The target is a LytTR family transcriptional regulator from Cytophagia.

Target sequence: MILSPTPTTHYNHQHRLPFEWAAVVRMKGESNYTVFVLANGHSYLSSKSLCVYQPHLPAGFVRVHKGCVVNREFVVRINPYTKGLLMQDGSTVEVARRRWREVVEVVAS

Starting minibinder sequence: DEVDPSFVSPEVRRIFYEQVRRMVREAGSEEEVAEQFRELFGDHPNYEYVKRLFREMLEEIRREQ

Predicted starting complex, target first:
């Protein structure tokens, strides 16, 4: 096995994250902070706001409203009546009405 | 409950505390923990407040040991 001398992986231009994007279930914006909710059950607090990360989101990440981004890989169910997403962590995330069509296209693809 | 413009809610405070605990557990030294903290939060507008909170959390963690 080759151990690379390169830096540990991060895929964010403005902040090094100690986890892979694939591990992120959803992101929640809190004033000047972003909370990353991870698949391992932990949450990670970043000093950067959600808007800093938004231009750099990988494919499959979609903004569902101003304070929340979800990873489609962790969406369990789409509820068209409530315009909500059930996430693998058990949370329910509302989708802004104007974003619904785009969000469903990303999640259902 | 909240004391500054960067507002740290009880939920965010709890998340931060658990994050600091993980940093302490995984680091080889306190110097490494402090360096990681500085890299993550060093450019934050309320750095001095967050730094004070971080120090309080480190003291609490030490008392649990």
């Amino acid at each position: 096995m080759i151990l690379s001398p390169t830096p540990t992986t991060h895929y964010n231009h403005q902040h090094r994250l100690p986890f892979e994007w694939a591990a992120v279930v959803r992101m929640k914006g809190e004033s000047n902070y972003t909370v990353f909710v991870l698949a391992n059950g932990h949450s990670y607090l970043s000093s950067k706001s959600l808007c800093v990360y938004q231009p750099h989101l990988p494919a499959g990440f979609v903004r569902v409203h101003k304070g929340c981004v979800v990873n489609r890989e962790f969406v369990v169910r789409i509820n068209p009546y409530t315009k909500g997403l059930l996430m693998q962590d058990g949370s329910t995330v509302e989708v802004a009405r104007r974003r619904w069509r785009e969000v469903v296209e990303v999640v259902a693809s | 409950d909240e004391v500054d413009p960067s507002f740290v809610s009880p939920e965010v405070r709890r998340i931060f505390y658990e994050q600091v605990r993980r940093m302490v557990r995984e680091a080889g030294s306190e110097e490494e923990v402090a360096e990681q903290f500085r890299e993550l939060f060093g450019d934050h507008p309320n750095y001095e407040y967050v730094k004070r909170l971080f120090r309080e959390m480190l003291e609490e963690i030490r008392r649990e040991q």

All structures and binding effects described here are computed, with none measured in the laboratory.

## Design 1: Q19->V

Replacing Q19 with valine in the binder's first helix makes predicted binding much weaker. The glutamine rests against target Y44 and L45 and hydrogen bonds to the backbone of L45, in a strand. Valine is shorter and has no polar group to make that bond, a plausible cause, although the variant yields no reliable bound structure to inspect. The starting sequence remains the baseline.

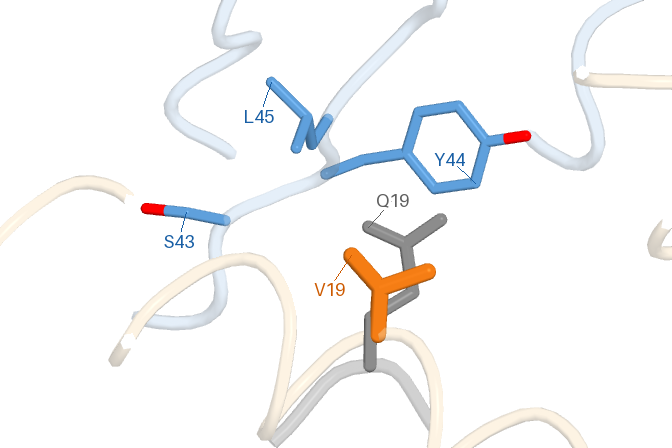
Q19->V, with the old side chain in gray, the new one in orange, and target S43, Y44 and L45 in blue. In every panel, a dashed line is a polar contact in that particular model; the discussion ignores those that don't recur across predictions.

## Design 2: I15->V

With I15->V, also in helix 1, the modelled interaction gets stronger. Isoleucine contacts target V35 and S43, whereas valine lies along S43, Y44 and L45. Elsewhere, binder S6 gains a hydrogen bond to the backbone of target E30, and binder F41 meets target Y33. The smaller hydrophobic side chain may let the helix settle more comfortably against the strands. This design becomes the baseline.

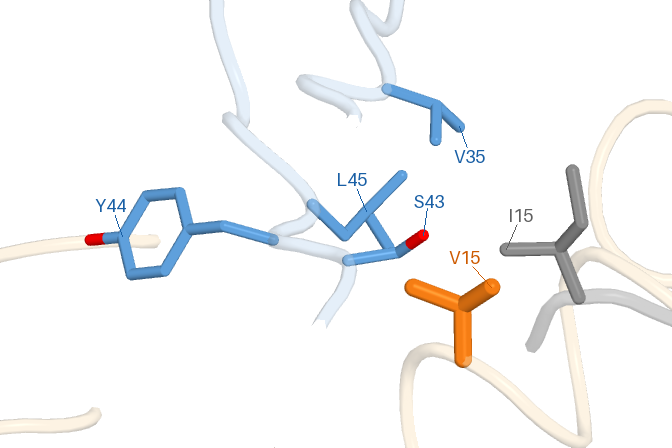
I15->V beside target V35, S43, Y44 and L45.

## Design 3: V8->M and E39->Y

Together, V8->M in the N-terminal loop and E39->Y in helix 2 are expected to enhance affinity greatly. V8 has no consistent partner, but the longer methionine reaches the hydrophobic side chains of target Y33 and L45. Position 39 gives up a salt bridge with target R16. Instead, tyrosine lies against that arginine, bonds to it through the binder backbone, and hydrogen bonds to target H13.

The binder shifts, and its P5, S6 and S9 form hydrogen bonds with target N32, Y33 and E30, respectively, while earlier contacts from binder D4 and S6 disappear. Either replacement could drive the gain, and both join V15 in the baseline.

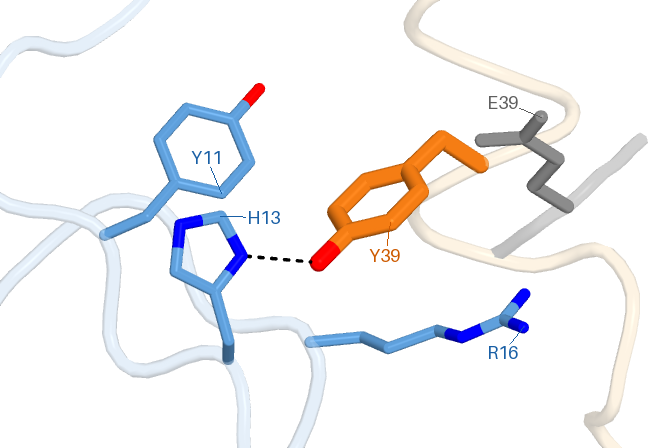
E39->Y with target Y11, H13 and R16.

## Design 4: S6->D and V12->Q

Predicted binding is weaker with S6->D in the loop and V12->Q in helix 1. Position 6 keeps its backbone hydrogen bond to target Y33. Glutamine at 12 still touches target Y33 and L45, but exchanges valine's packing against E30 for a bond to that residue's backbone. The binder moves, losing the bond from its S9 to target E30 and the salt bridge from its D43 to target K48. A polar group may suit this patch poorly, though the two replacements cannot be separated. Neither is kept.

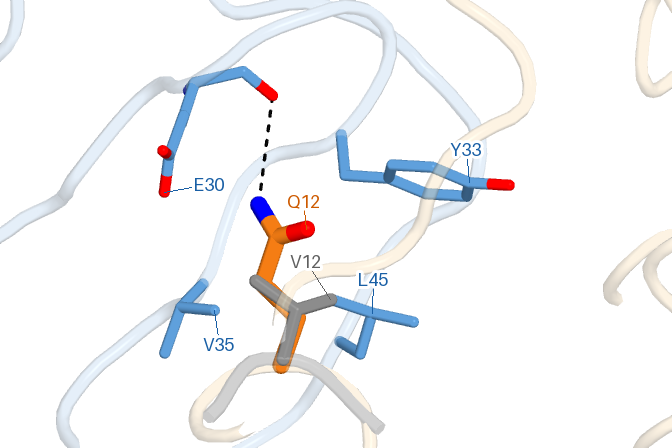
V12->Q among target E30, Y33, V35 and L45.

## Design 5: P5->L and N46->S

The loop replacements P5->L and N46->S make the modelled interaction much weaker. Leucine keeps a backbone bond to target N32 and adds packing there. Binder N46 hydrogen bonds to target Y33 and S47, while the shorter serine holds neither, and nearby binder H44 loses contacts with target S46 and S47. Damage to this polar network is a likely cause, though L5 may contribute. The baseline stands.

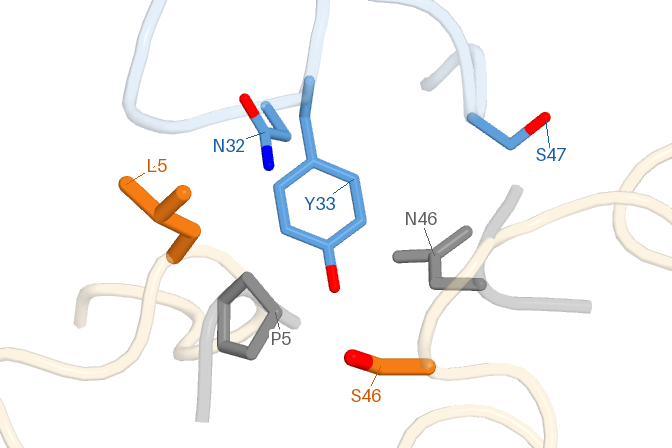
P5->L and N46->S near target N32, Y33 and S47.

## Design 6: Y39->R

Y39->R in helix 2 is expected to reduce affinity sharply. Tyrosine's hydrogen bonds to target H13 and R16 vanish, and the new arginine only grazes R16. The binder also shifts, taking its L40 off target P18. Placing one positive charge beside another probably works poorly where a neutral ring could lie against the target side chain. Y39 stays.

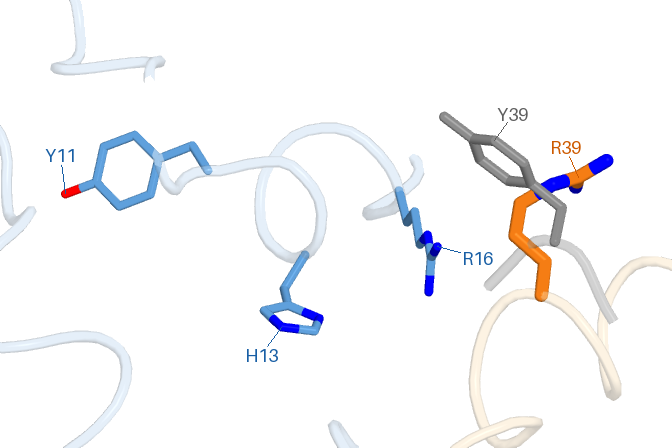
Y39->R beside target Y11, H13 and R16.

## Design 7: F7->G

After F7->G in the N-terminal loop, predicted binding is much weaker. Phenylalanine only brushes target Y33, and glycine is similarly peripheral, so direct contacts explain little. However, binder P5 and S9 lose their bonds to target N32 and E30, and binder M8 leaves target L45. Glycine's flexibility may loosen the loop that positions these neighbours. The baseline keeps F7.

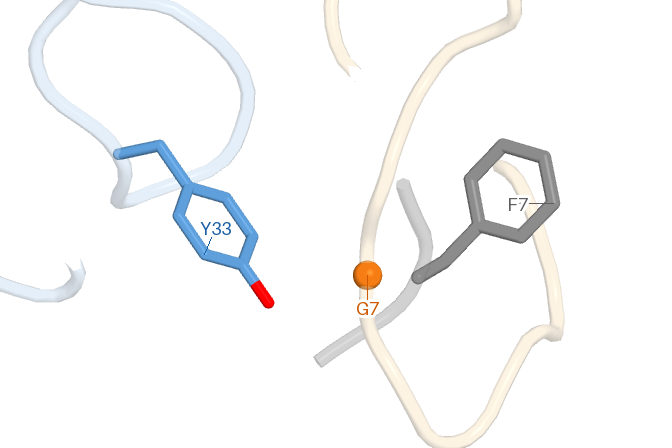
F7->G near target Y33.

## Design 8: L40->Q and V50->H

Combining L40->Q in helix 2 with V50->H in helix 3 greatly weakens the modelled interaction. Position 40 trades hydrophobic contact with target P18 for packing and a hydrogen bond with Y44. Histidine at 50 bonds to target Y33, which valine hardly reaches. Yet the binder moves, and its P5 and S6 lose their backbone bonds to target N32 and Y33. The new contacts seem to come at the expense of established ones, and both replacements are dropped.

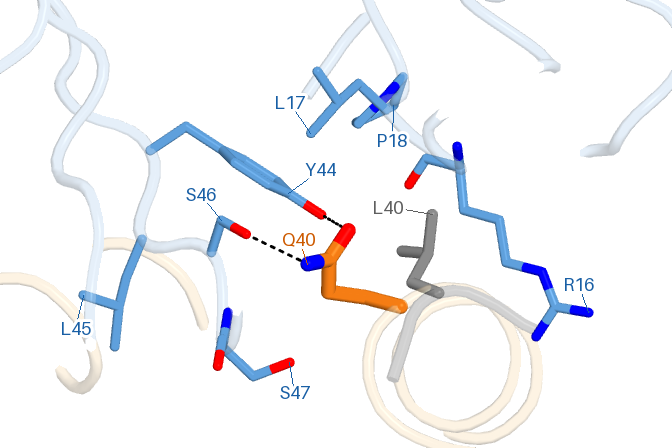
L40->Q with surrounding target residues, including R16, P18, Y44 and S47.

## Design 9: Q19->L

Predicted binding is far weaker with Q19->L in helix 1. Leucine is closer to glutamine in size than valine is, but again no dependable complex emerges. This suggests that hydrophobic bulk cannot substitute for the amide that bonds to the backbone of target L45. Q19 is retained.

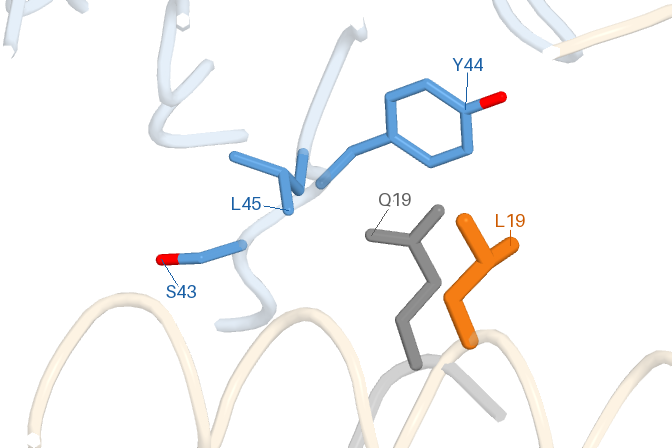
Q19->L alongside target S43, Y44 and L45.

## Design 10: R22->Y

The helix 1 replacement R22->Y is expected to reduce affinity substantially. Arginine lies against target H42 and hydrogen bonds to both H42 and the S43 backbone. Tyrosine instead engages M1 and I2 at the start of the target chain, and the shifted binder loses the salt bridge from its D43 to target K48. Arginine's long reach and hydrogen bond donors probably help align the helix with the strand. The baseline is unchanged.

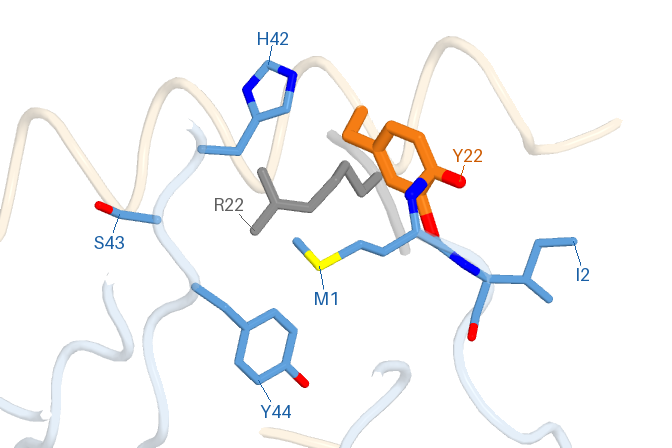
R22->Y with target M1, I2, H42, S43 and Y44.

## Design 11: Q19->V and Y39->G

When Q19->V is paired with Y39->G, the modelled interaction gets much weaker. The pair removes the amide that bonds to target L45 and the aromatic side chain that engages target H13 and R16. The binder cannot be placed reliably, so new contacts are unknown. Since Q19->V does this alone, the effect of glycine is unresolved. Neither replacement carries forward.

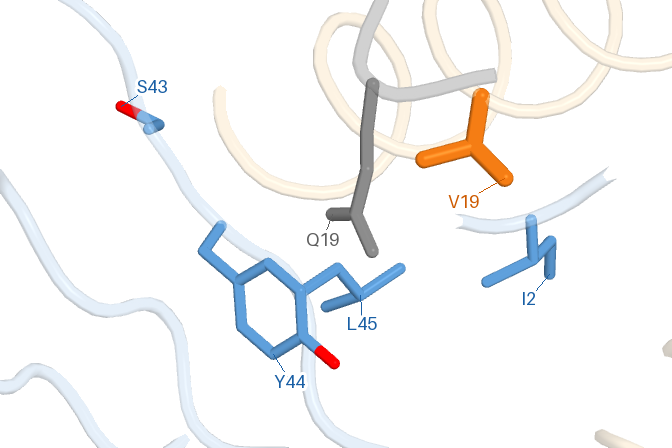
Q19->V near target I2, S43, Y44 and L45.

## Design 12: L40->Q

On its own, L40->Q makes predicted binding much weaker. Glutamine again leaves target P18 for a hydrogen bond to Y44. As the binder shifts, its distant P5 and S9 lose their bonds to target N32 and E30. A large loss therefore does not require V50->H, and leucine's nonpolar contact may help seat the whole binder. L40 stays in the baseline.

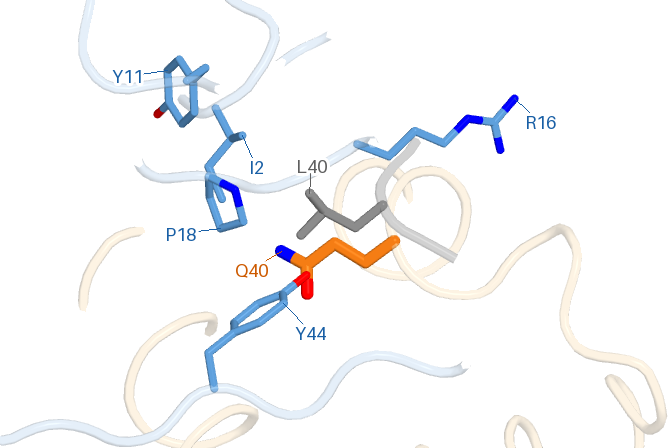
L40->Q among target I2, Y11, R16, P18 and Y44.

## Design 13: M8->A and E32->V

A large drop in affinity is expected from M8->A in the loop together with E32->V in helix 2. Alanine cannot reach target Y33 and L45 as methionine does, and binder P5, S6 and S9 lose the hydrogen bonds they gained in design 3. Position 32 gives up only a glancing contact with target S4 and P5. The contacts point toward methionine's removal as the main cause, without isolating it. Both replacements are discarded.

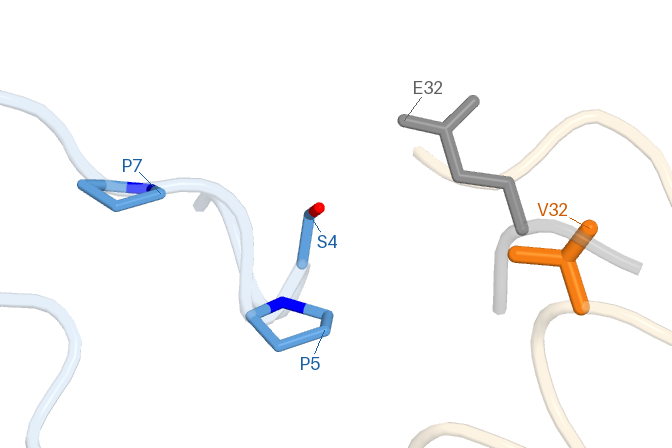
E32->V near target S4, P5 and P7.

## Design 14: Q36->E and L40->Q

With Q36->E and L40->Q, both in helix 2, predicted binding is weaker. Position 36 loses a faint contact with target Y11. Q40 leaves target P18, bonding to Y44 and, through its own backbone, to S47, while binder H44 loses its bonds to target S47. The loss is milder than with L40->Q alone, perhaps because binder P5 stays bonded to target N32. The baseline holds.

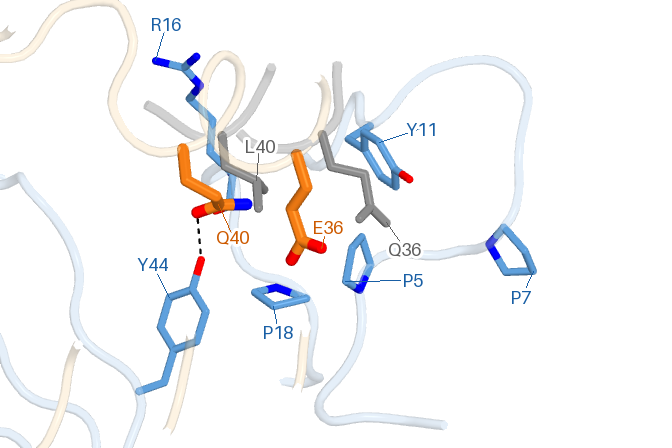
L40->Q and Q36->E with target residues including Y11, R16, P18 and Y44.

## Design 15: Q19->M and S29->V

The modelled interaction gets far weaker with Q19->M in helix 1 and S29->V in the following loop. Methionine preserves packing against target Y44 and L45 but lacks the hydrogen bond to the L45 backbone, and the binder shifts. Position 29 has no lasting target contact with either side chain. An indirect effect of V29 is possible, but the missing bond is common to valine, leucine and methionine at 19. Neither replacement is adopted.

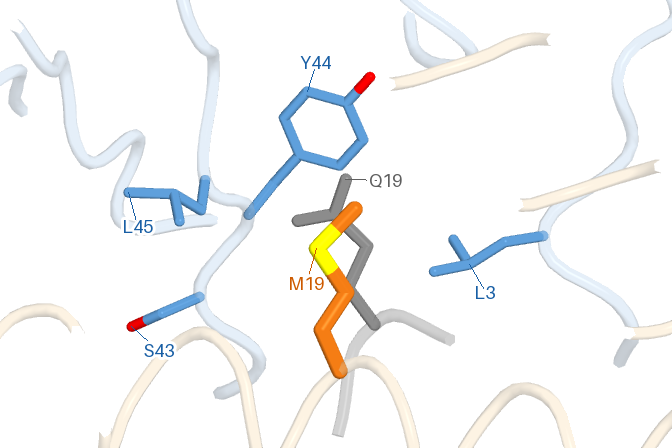
Q19->M beside target L3, S43, Y44 and L45.

## Design 16: N46->D

N46->D, in the loop after helix 2, is expected to reduce affinity greatly. Aspartate has nearly the shape of asparagine, yet the bonds to target Y33 and S47 disappear, and binder H44 loses contacts with target S46 and the S47 backbone. Because serine also fails to hold these partners, the site appears to need both the reach and the neutral, donating amide of asparagine. N46 remains.

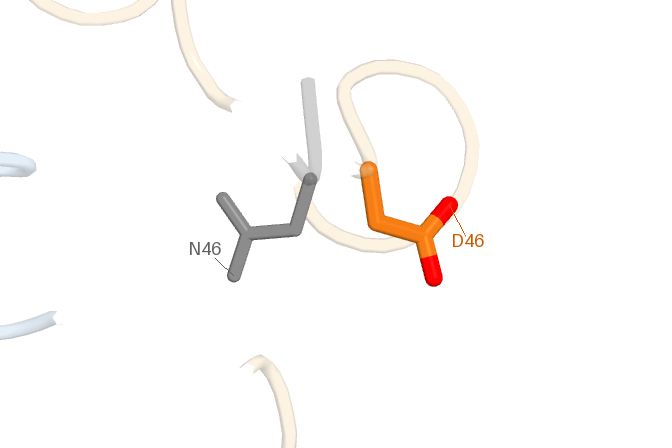
N46->D, with the old binder laid onto the new pose and no target residue near enough to be drawn.

## Design 17: L40->Q and N46->D

Putting L40->Q and N46->D together gives weaker predicted binding. Q40 rests against target Y44 instead of P18, and D46 again fails to hold target Y33 and S47. The pair costs less than either replacement alone, so their effects do not simply add. The binder repositions, but its contacts do not explain the smaller penalty. The baseline is kept.

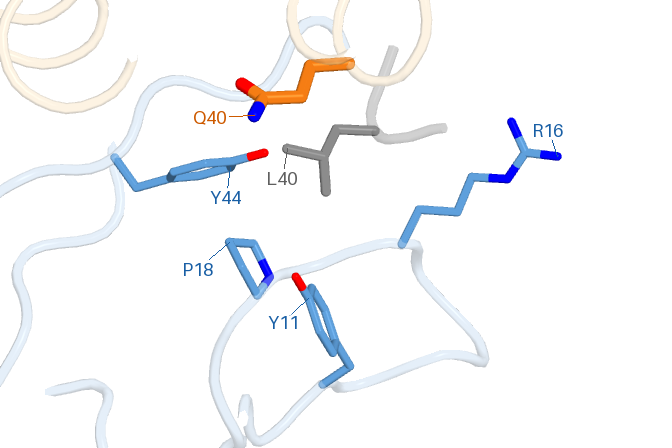
L40->Q with target Y11, R16, P18 and Y44.

## Design 18: S29->N and L40->Q

The modelled interaction gets weaker when the loop replacement S29->N accompanies L40->Q. Position 29 still has no regular target partner, and Q40 again exchanges target P18 for Y44. Binder P5 and S9 lose their hydrogen bonds, much as with L40->Q alone, so the reason for the milder loss here is unclear. Both replacements are set aside.

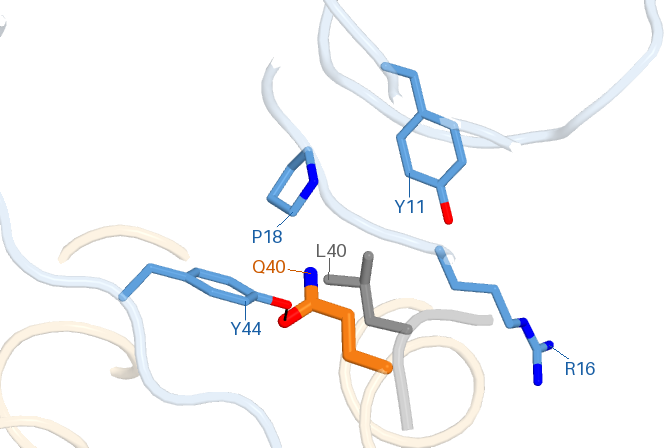
L40->Q near target Y11, R16, P18 and Y44.

## Design 19: E32->L

Predicted binding is essentially unchanged by E32->L in helix 2. Glutamate only skims target S4 and P5, and leucine makes no persistent contact. This tolerance fits the idea that M8->A caused most of the loss in design 13, although that design placed valine at 32. With no clear gain, the baseline keeps E32.

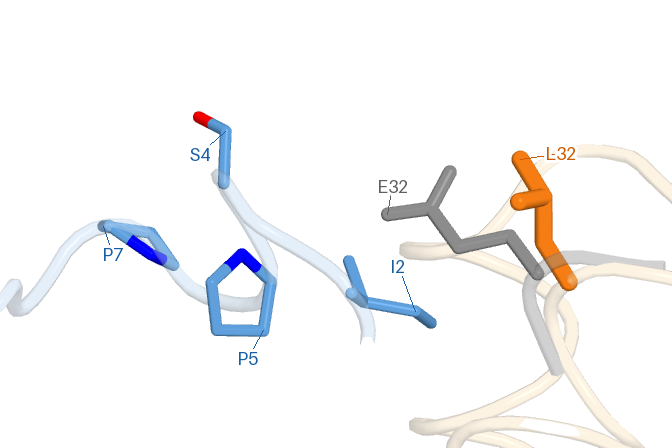
E32->L beside target I2, S4, P5 and P7.

## The resulting binder

Design 3 is the best overall. It carries I15->V, V8->M and E39->Y, has a confidently modelled interface, and is predicted to bind much more strongly than the starting minibinder.

Final sequence: DEVDPSFMSPEVRRVFYEQVRRMVREAGSEEEVAEQFRYLFGDHPNYEYVKRLFREMLEEIRREQ

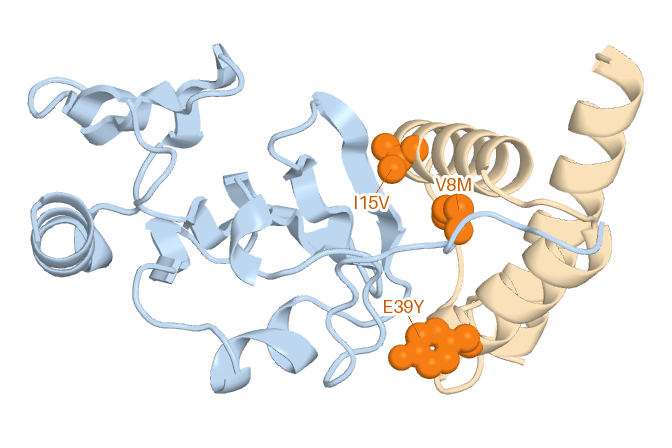
The final complex, with the target in pale blue, the binder in pale orange, and the changed side chains M8, V15 and Y39 as orange spheres.

## What the predictions favor

Along the target's strands, the predictions favor hydrophobic packing combined with hydrogen bonds to the backbone. Binder M8 and V12 cover target Y33 and L45, binder F16 adds to the packing on L45, and valine suits position 15 better than isoleucine. Glutamine at 19 and arginine at 22 supply the polar groups that reach the backbone of target L45 and S43.

On the target's loops, they favor tyrosine at binder position 39 against H13 and R16, and nonpolar leucine at 40 against P18. Binder H44 and N46 provide hydrogen bonds around target S47, with N46 also reaching Y33. Binder E11 and D43 complement the positive charges of target K28 and K48. The binder's N-terminal loop bonds to target E30, N32 and Y33, apparently with indirect support from its own F7.

The predictions argue against nonpolar side chains at binder position 19, tyrosine at 22, arginine at 39, glutamine at 40, aspartate at 46 and glycine at 7, and probably against shortening M8. A new hydrogen bond is worth pursuing here only if the existing packing and polar contacts survive it.